The target is the cobBQ-type glutamine amidotransferase domain of cobyric acid synthase from Caldanaerobacter subterraneus subsp. tengcongensis, an enzyme of vitamin B12 biosynthesis.

Target sequence: EVDVAIINLPHISNFTDFDPLTKVPGVKIKYVNKGERIGDCDVLIIPGTKNTIGDLKVLKDYGLDKEILNLREKGKFIVGICGGFQMLGKVIKDPYHIESDTEEMEGLGLLSIETVIEREKTTSETKAFLGEELPDTLSSLKGLFVTGYEIHMGESYILGKGKHFSIVVERNKEKVKVLDGAVSEDGRVFGTYIHGIFENSLF

Starting design, a helical minibinder of 92 residues: SRRAIMRALRRAMAAAKQQAFLDLRDIIRERFGFRSENDTDDEPPIDFFYKALDKLADQGDPEFFDLAIEHGENLNATNRRLEAEAEAALAQ

Predicted structure:
Amino acid sequence: EVDVAIINLPHISNFTDFDPLTKVPGVKIKYVNKGERIGDCDVLIIPGTKNTIGDLKVLKDYGLDKEILNLREKGKFIVGICGGFQMLGKVIKDPYHIESDTEEMEGLGLLSIETVIEREKTTSETKAFLGEELPDTLSSLKGLFVTGYEIHMGESYILGKGKHFSIVVERNKEKVKVLDGAVSEDGRVFGTYIHGIFENSLF
Amino acid sequence: SRRAIMRALRRAMAAAKQQAFLDLRDIIRERFGFRSENDTDDEPPIDFFYKALDKLADQGDPEFFDLAIEHGENLNATNRRLEAEAEAALAQ
Repeated sequence: EVDVAIINLPHISNFTDFDPLTKVPGVKIKYVNKGERIGDCDVLIIPGTKNTIGDLKVLKDYGLDKEILNLREKGKFIVGICGGFQMLGKVIKDPYHIESDTEEMEGLGLLSIETVIEREKTTSETKAFLGEELPDTLSSLKGLFVTGYEIHMGESYILGKGKHFSIVVERNKEKVKVLDGAVSEDGRVFGTYIHGIFENSLF
Repeated sequence: SRRAIMRALRRAMAAAKQQAFLDLRDIIRERFGFRSENDTDDEPPIDFFYKALDKLADQGDPEFFDLAIEHGENLNATNRRLEAEAEAALAQ
């Protein structure tokens, strides 16, 4: 009943994030390689990647960025995990040249965020509650508790009046309060740094 | 039918979530003395929770964090049990 397309990025960081979705009744999953067309789907997922800027360039070179934007215009759900979340923003800055020779790259522009690639890596086992201010399209997710992990080099910042996707309350068994991710106004585009969220009963 | 079982599962999970946050609200009110700005019985208990999280987390109270995390883990366990019951029903 639900068609999910996952972009198979050249430097994808965790193939197993989506294994739980294959077990959900009524969910059909396809992986989209470079050189293929996304086609029609209900949900598009941009996975995590070890090289966000490089993989985003590949997406743009193969025209997948335009297909993603078309899906957004058709009101489809678009989800970004970790590096995929970074790609959804307005700009990705790489001032230390960790991933690229350039200092910044234009994102897909679907979320009002800015990402700065950092030299320090965040690695944690993470627990979070899904967002206080989720739009009506995501109301069933409000208050859900998720566990997973974060592995990323970079921080993302909301531009203007954007809303976070989750509130992290524990990292590596330390109590924290960290706002994570972002959600579009209509809730059809969202992203998070938390890997493994699909192992929780989100849908 | 499959649709009926899945609809019943979704209703049960929604009801369990609502009740869990109502129970948590009572504990937060009693143990931490917290009242939200619009603290009425009509306030969605999830909204109450996030207001409490915002204020009490800034105070760094480890007892509140432990309570919140235990709540989340217990709700997840309940949801997994409900899912297993639905799967068993579908297998018949």

The site lies largely on target strands, which present the hydrophobic side chains of F129, F145, I167 and V169 and the backbone of G143. Around them are charged target residues, including K127, E132, K142, K175 and K177. The binder meets this surface with three helices, and each step mutates the best design so far. All structures and outcomes described here are computational predictions, with no experimental test behind them.

## Step 1: A52V

With A52V, in helix 2, the design is predicted to bind slightly more weakly, so alanine stays. Neither side chain contacts the target steadily. Nearby, binder Y50 loses its packing against target F129 and G143, and binder D54 approaches the like-charged target E132. The branched valine may disturb how the helix sits.

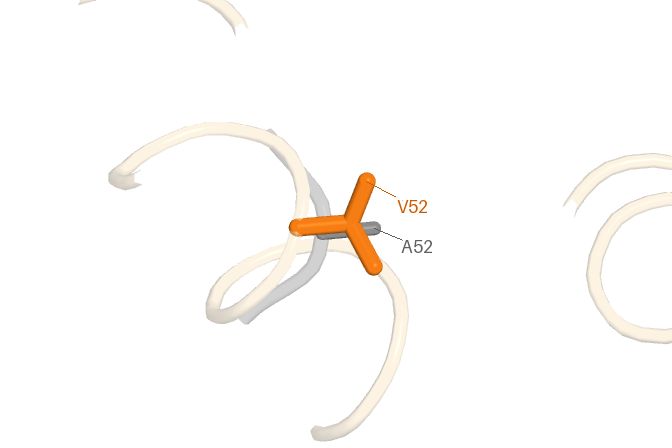
A52V, with the old side chain gray and the new one orange; target residues, blue in the close-ups, are too distant to appear here. Each close-up shows one of several predicted models, with close polar atoms joined by dashes; the description keeps to bonds found in a majority of the models.

## Step 2: I69M

The helix 3 mutation I69M leaves predicted binding about the same and is not kept. Like isoleucine, methionine lies against target V169, E170 and K175, and it also reaches F145. Other contacts with target F129 and F145 disappear, which may offset that gain.

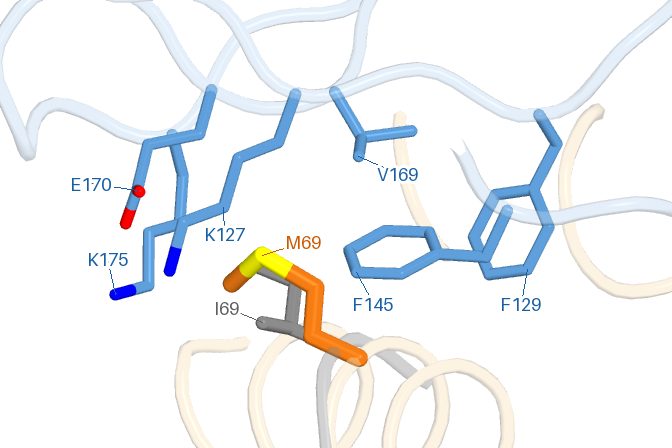
I69M beside target F145, V169, E170 and K175.

## Step 3: Y50R and D54W

Together, Y50R and D54W give a design that is predicted to bind more weakly, and both are discarded. In helix 2, tyrosine rests on target F129, G131, E132, G143 and I167, whereas arginine contacts only E132. Tryptophan trades the aspartate's salt bridge to target K177 for packing against K177 and L179. Losing the tyrosine ring is a plausible cause, but this step cannot separate the two mutations.

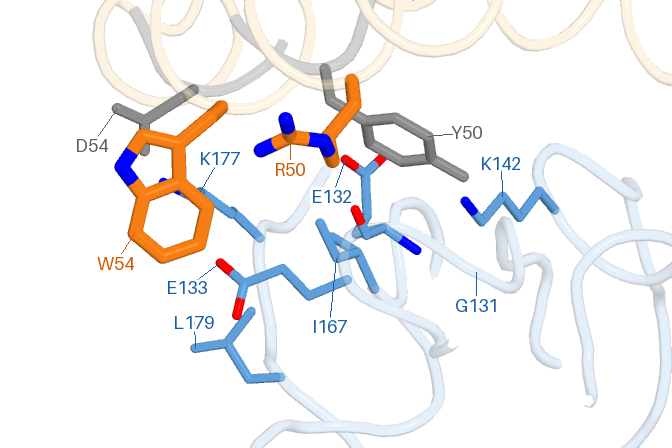
Y50R and D54W with target E132, I167, K177 and L179.

## Step 4: Y50F

The Y50F variant is predicted to bind more tightly and becomes the best design so far. Phenylalanine preserves all of the tyrosine's packing while giving up hydrogen bonds to the target backbone at L130 and G143. The ring therefore seems to be what matters. Burying a hydroxyl means stripping it of water, and these bonds may not repay that cost.

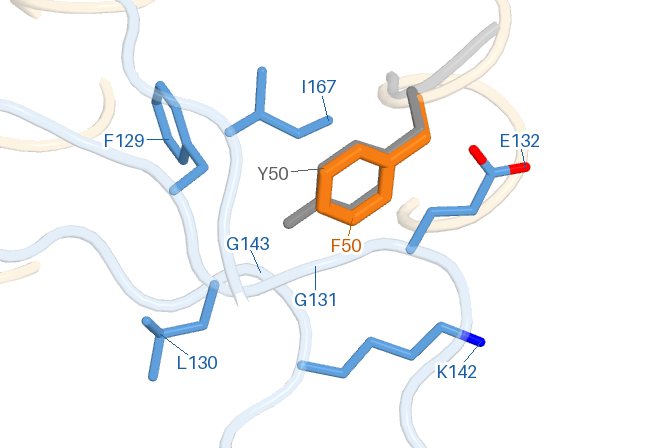
Y50F among target F129, L130, G131, E132, G143 and I167.

## Step 5: K17L

K17L, in helix 1, weakens predicted binding, and lysine is retained. Lysine donates hydrogen bonds to the target backbone at S140 and K142, while leucine only grazes K142, G143 and L144. Exposed backbone oxygens probably suit a long side chain ending in an amine better than a shorter hydrocarbon.

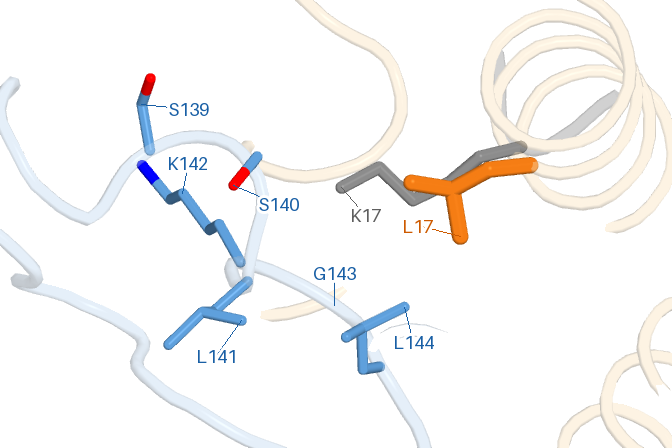
K17L next to target S140, K142, G143 and L144.

## Step 6: D54N and E83R

Combining D54N with E83R yields a design predicted to bind slightly more tightly, and both are carried forward. At binder position 54, the salt bridge to target K177 gives way to hydrogen bonds with E132 and K177, an acid and a base that a neutral amide can both accommodate. In helix 3, position 83 exchanges its contact with target S201 for a hydrogen bond to N200. Either mutation could account for the small gain.

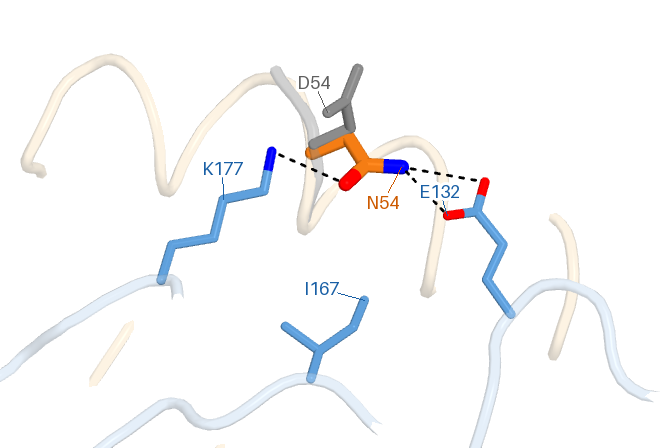
D54N with target E132, I167 and K177.

## Step 7: M13T

Predicted binding is essentially unchanged by M13T, which is not adopted. Neither methionine nor threonine makes a lasting contact with the target from this helix 1 position, consistent with the neutral result.

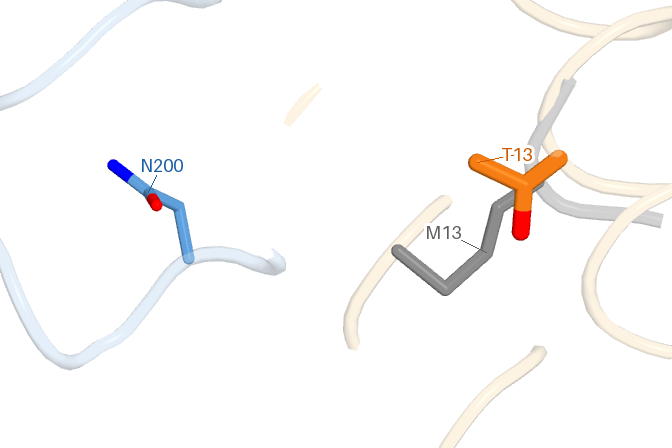
M13T and target N200.

## Step 8: G72M

The design bearing G72M, in helix 3, is predicted to bind more weakly, so glycine remains. Methionine packs against target F129 and F145, which glycine scarcely reaches. However, binder L53, F65 and A68 lose their respective contacts with target I167, V176 and F129. The added bulk may wedge the surfaces apart.

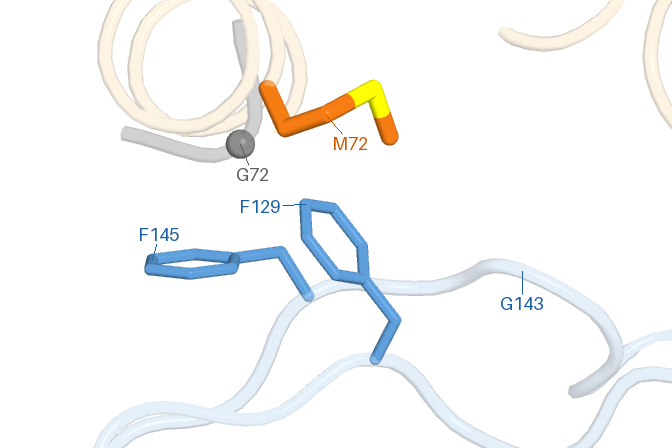
G72M facing target F129, G143 and F145.

## Step 9: F21Y

With F21Y, in helix 1, the binder is predicted to bind more tightly, making this the best design so far. The ring still rests on target G143, and the new hydroxyl hydrogen-bonds to that residue's backbone, the likely source of the gain. Removing a hydroxyl helps at binder position 50, so the value of this group appears to depend on its surroundings.

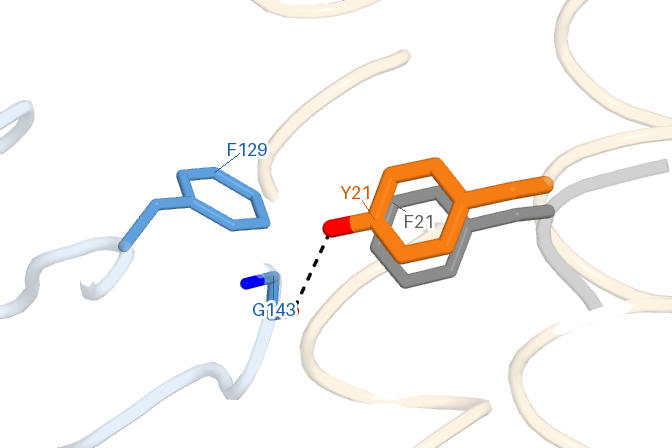
F21Y beside target F129 and G143.

## Step 10: I69F

I69F makes little difference to predicted binding, and isoleucine stays. Phenylalanine maintains the contacts with target V169, E170 and K175 and adds F145, as methionine does. The position seems to accept varied hydrophobic shapes without rewarding extra reach.

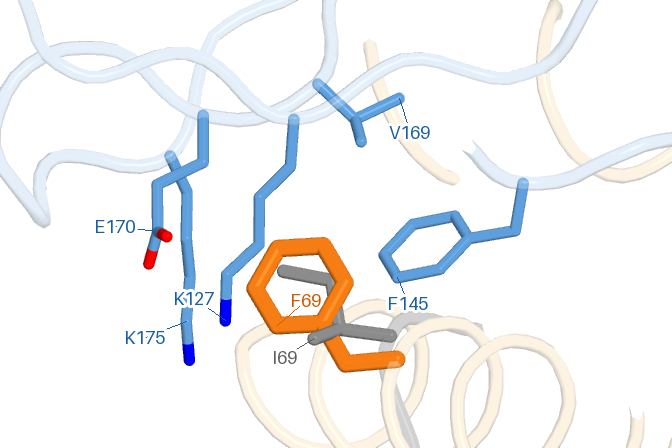
I69F among target F145, V169, E170 and K175.

## Step 11: R2E and H71F

The variant with R2E and H71F is predicted to bind about as tightly as the best design so far, and neither mutation is kept. Binder residue 2, in helix 1, touches target P25 with either charge. Binder residue 71, in helix 3, meets target F129 with either ring. The preserved contacts suggest that both positions are tolerant, although opposing effects could cancel.

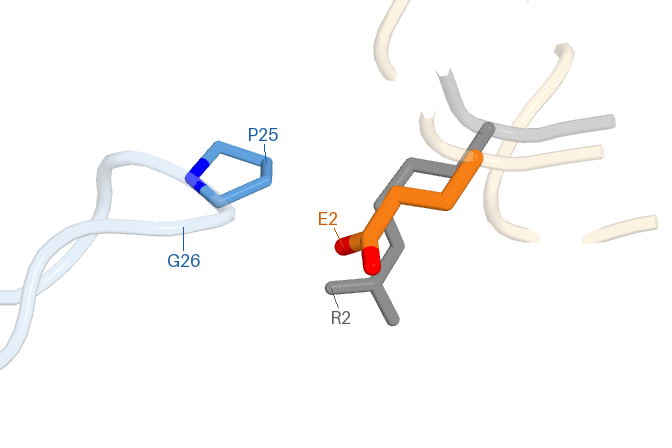
R2E near target P25 and G26.

## Step 12: N54D

The reversion N54D has no appreciable effect on predicted binding, so asparagine is retained. Aspartate recovers the salt bridge to target K177 and loses the hydrogen bond to E132, apparently an even trade. This hints that E83R contributes to the slight gain in step 6, although the binder now also carries F21Y and the contacts of R83 vary between models.

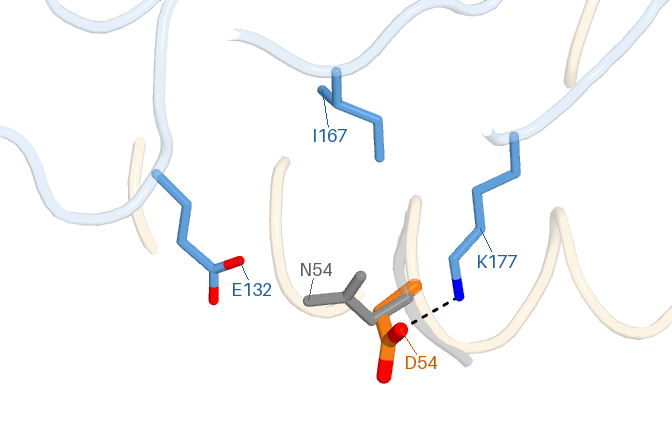
N54D with target E132, I167 and K177.

## Step 13: F50R

After F50R the design is predicted to bind more weakly, and phenylalanine is kept. Arginine forms a salt bridge with target E133 and still touches E132, but abandons F129, G131, G143 and I167. Binder D47 also loses its salt bridge to target K142. The new charge pair seems a poor substitute for aromatic packing, which supports the reading of step 3.

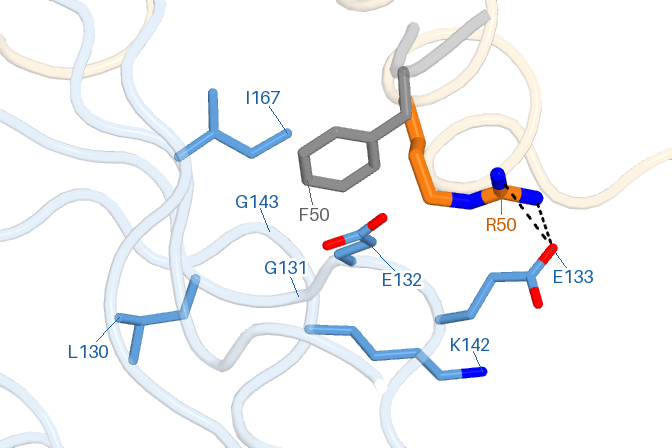
F50R with target G131, E132, E133, G143 and I167.

## Step 14: R2N and Y21L

Pairing R2N with Y21L leads to weaker predicted binding, and both are set aside. Asparagine no longer holds target P25, and leucine loses both the packing and the hydrogen bond at target G143. Binder K17, D47 and F50 each shed a contact too. Given step 9, losing the tyrosine probably matters, but its share is not isolated.

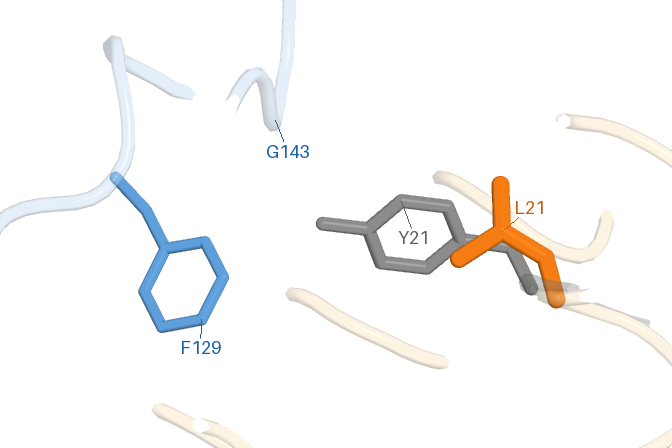
Y21L near target F129 and G143.

## Step 15: E73W and N76Y

With E73W and N76Y, both in helix 3, the design is predicted to bind far more weakly and is rejected. Beforehand, binder E73 forms a salt bridge with target K127, binder N76 hydrogen-bonds to the backbone of target F145, and both lie against F145. The variant cannot be placed reliably on the target, so its contacts are unknown. Two large rings may simply not fit, and either could be responsible.

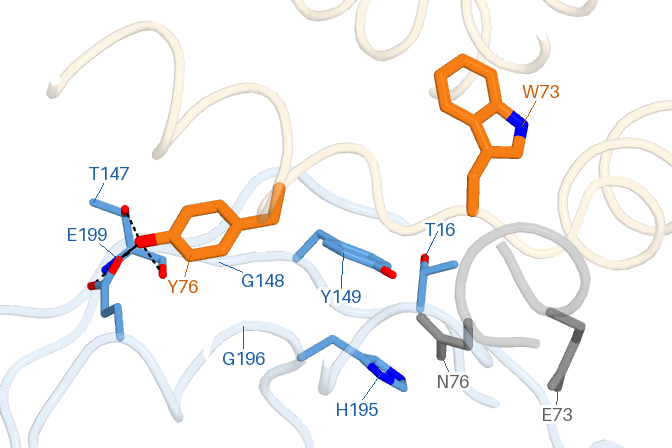
E73W and N76Y, with the old binder laid onto the new pose, near target T147, G148, Y149, H195 and E199.

## The resulting design

The best design overall carries F21Y, Y50F, D54N and E83R. It is predicted to bind far more tightly than the starting design, and its interface is modelled with confidence.

Final sequence: SRRAIMRALRRAMAAAKQQAYLDLRDIIRERFGFRSENDTDDEPPIDFFFKALNKLADQGDPEFFDLAIEHGENLNATNRRLRAEAEAALAQ

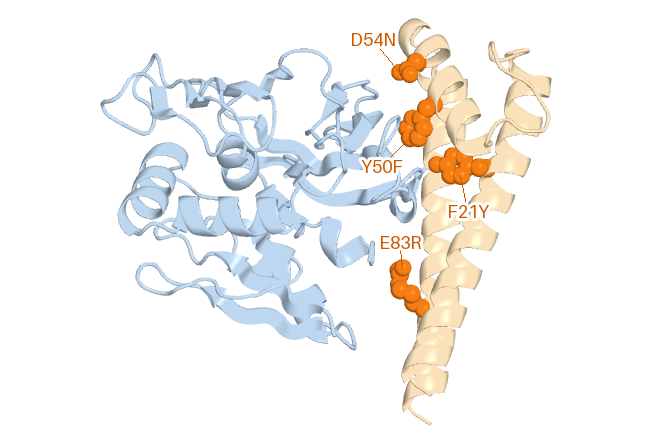
The final complex, with the target pale blue, the binder pale orange and the side chains that differ from the start as orange spheres.

The predictions favor a hydrophobic center with well-placed polar groups around it. Binder position 50 does best with phenylalanine against target F129, G143 and I167, while binder F49, L53, F65, A68 and I69 extend the nonpolar cover. The target backbone from S140 to G143 is best served by hydrogen-bond donors, namely lysine at binder position 17 and tyrosine at 21. Binder D47, D58 and E73 supply acids for target K142, K177 and K127, and binder N76 offers an amide to the backbone of target F145.

Within the binder, position 54 accepts asparagine or aspartate, and position 69 accepts isoleucine, methionine or phenylalanine. The predictions disfavor arginine at 50, leucine at 17, methionine in place of G72 and, slightly, valine at 52. They also argue against combining asparagine at 2 with leucine at 21 and, most strongly, against replacing E73 and N76 together with large aromatic residues.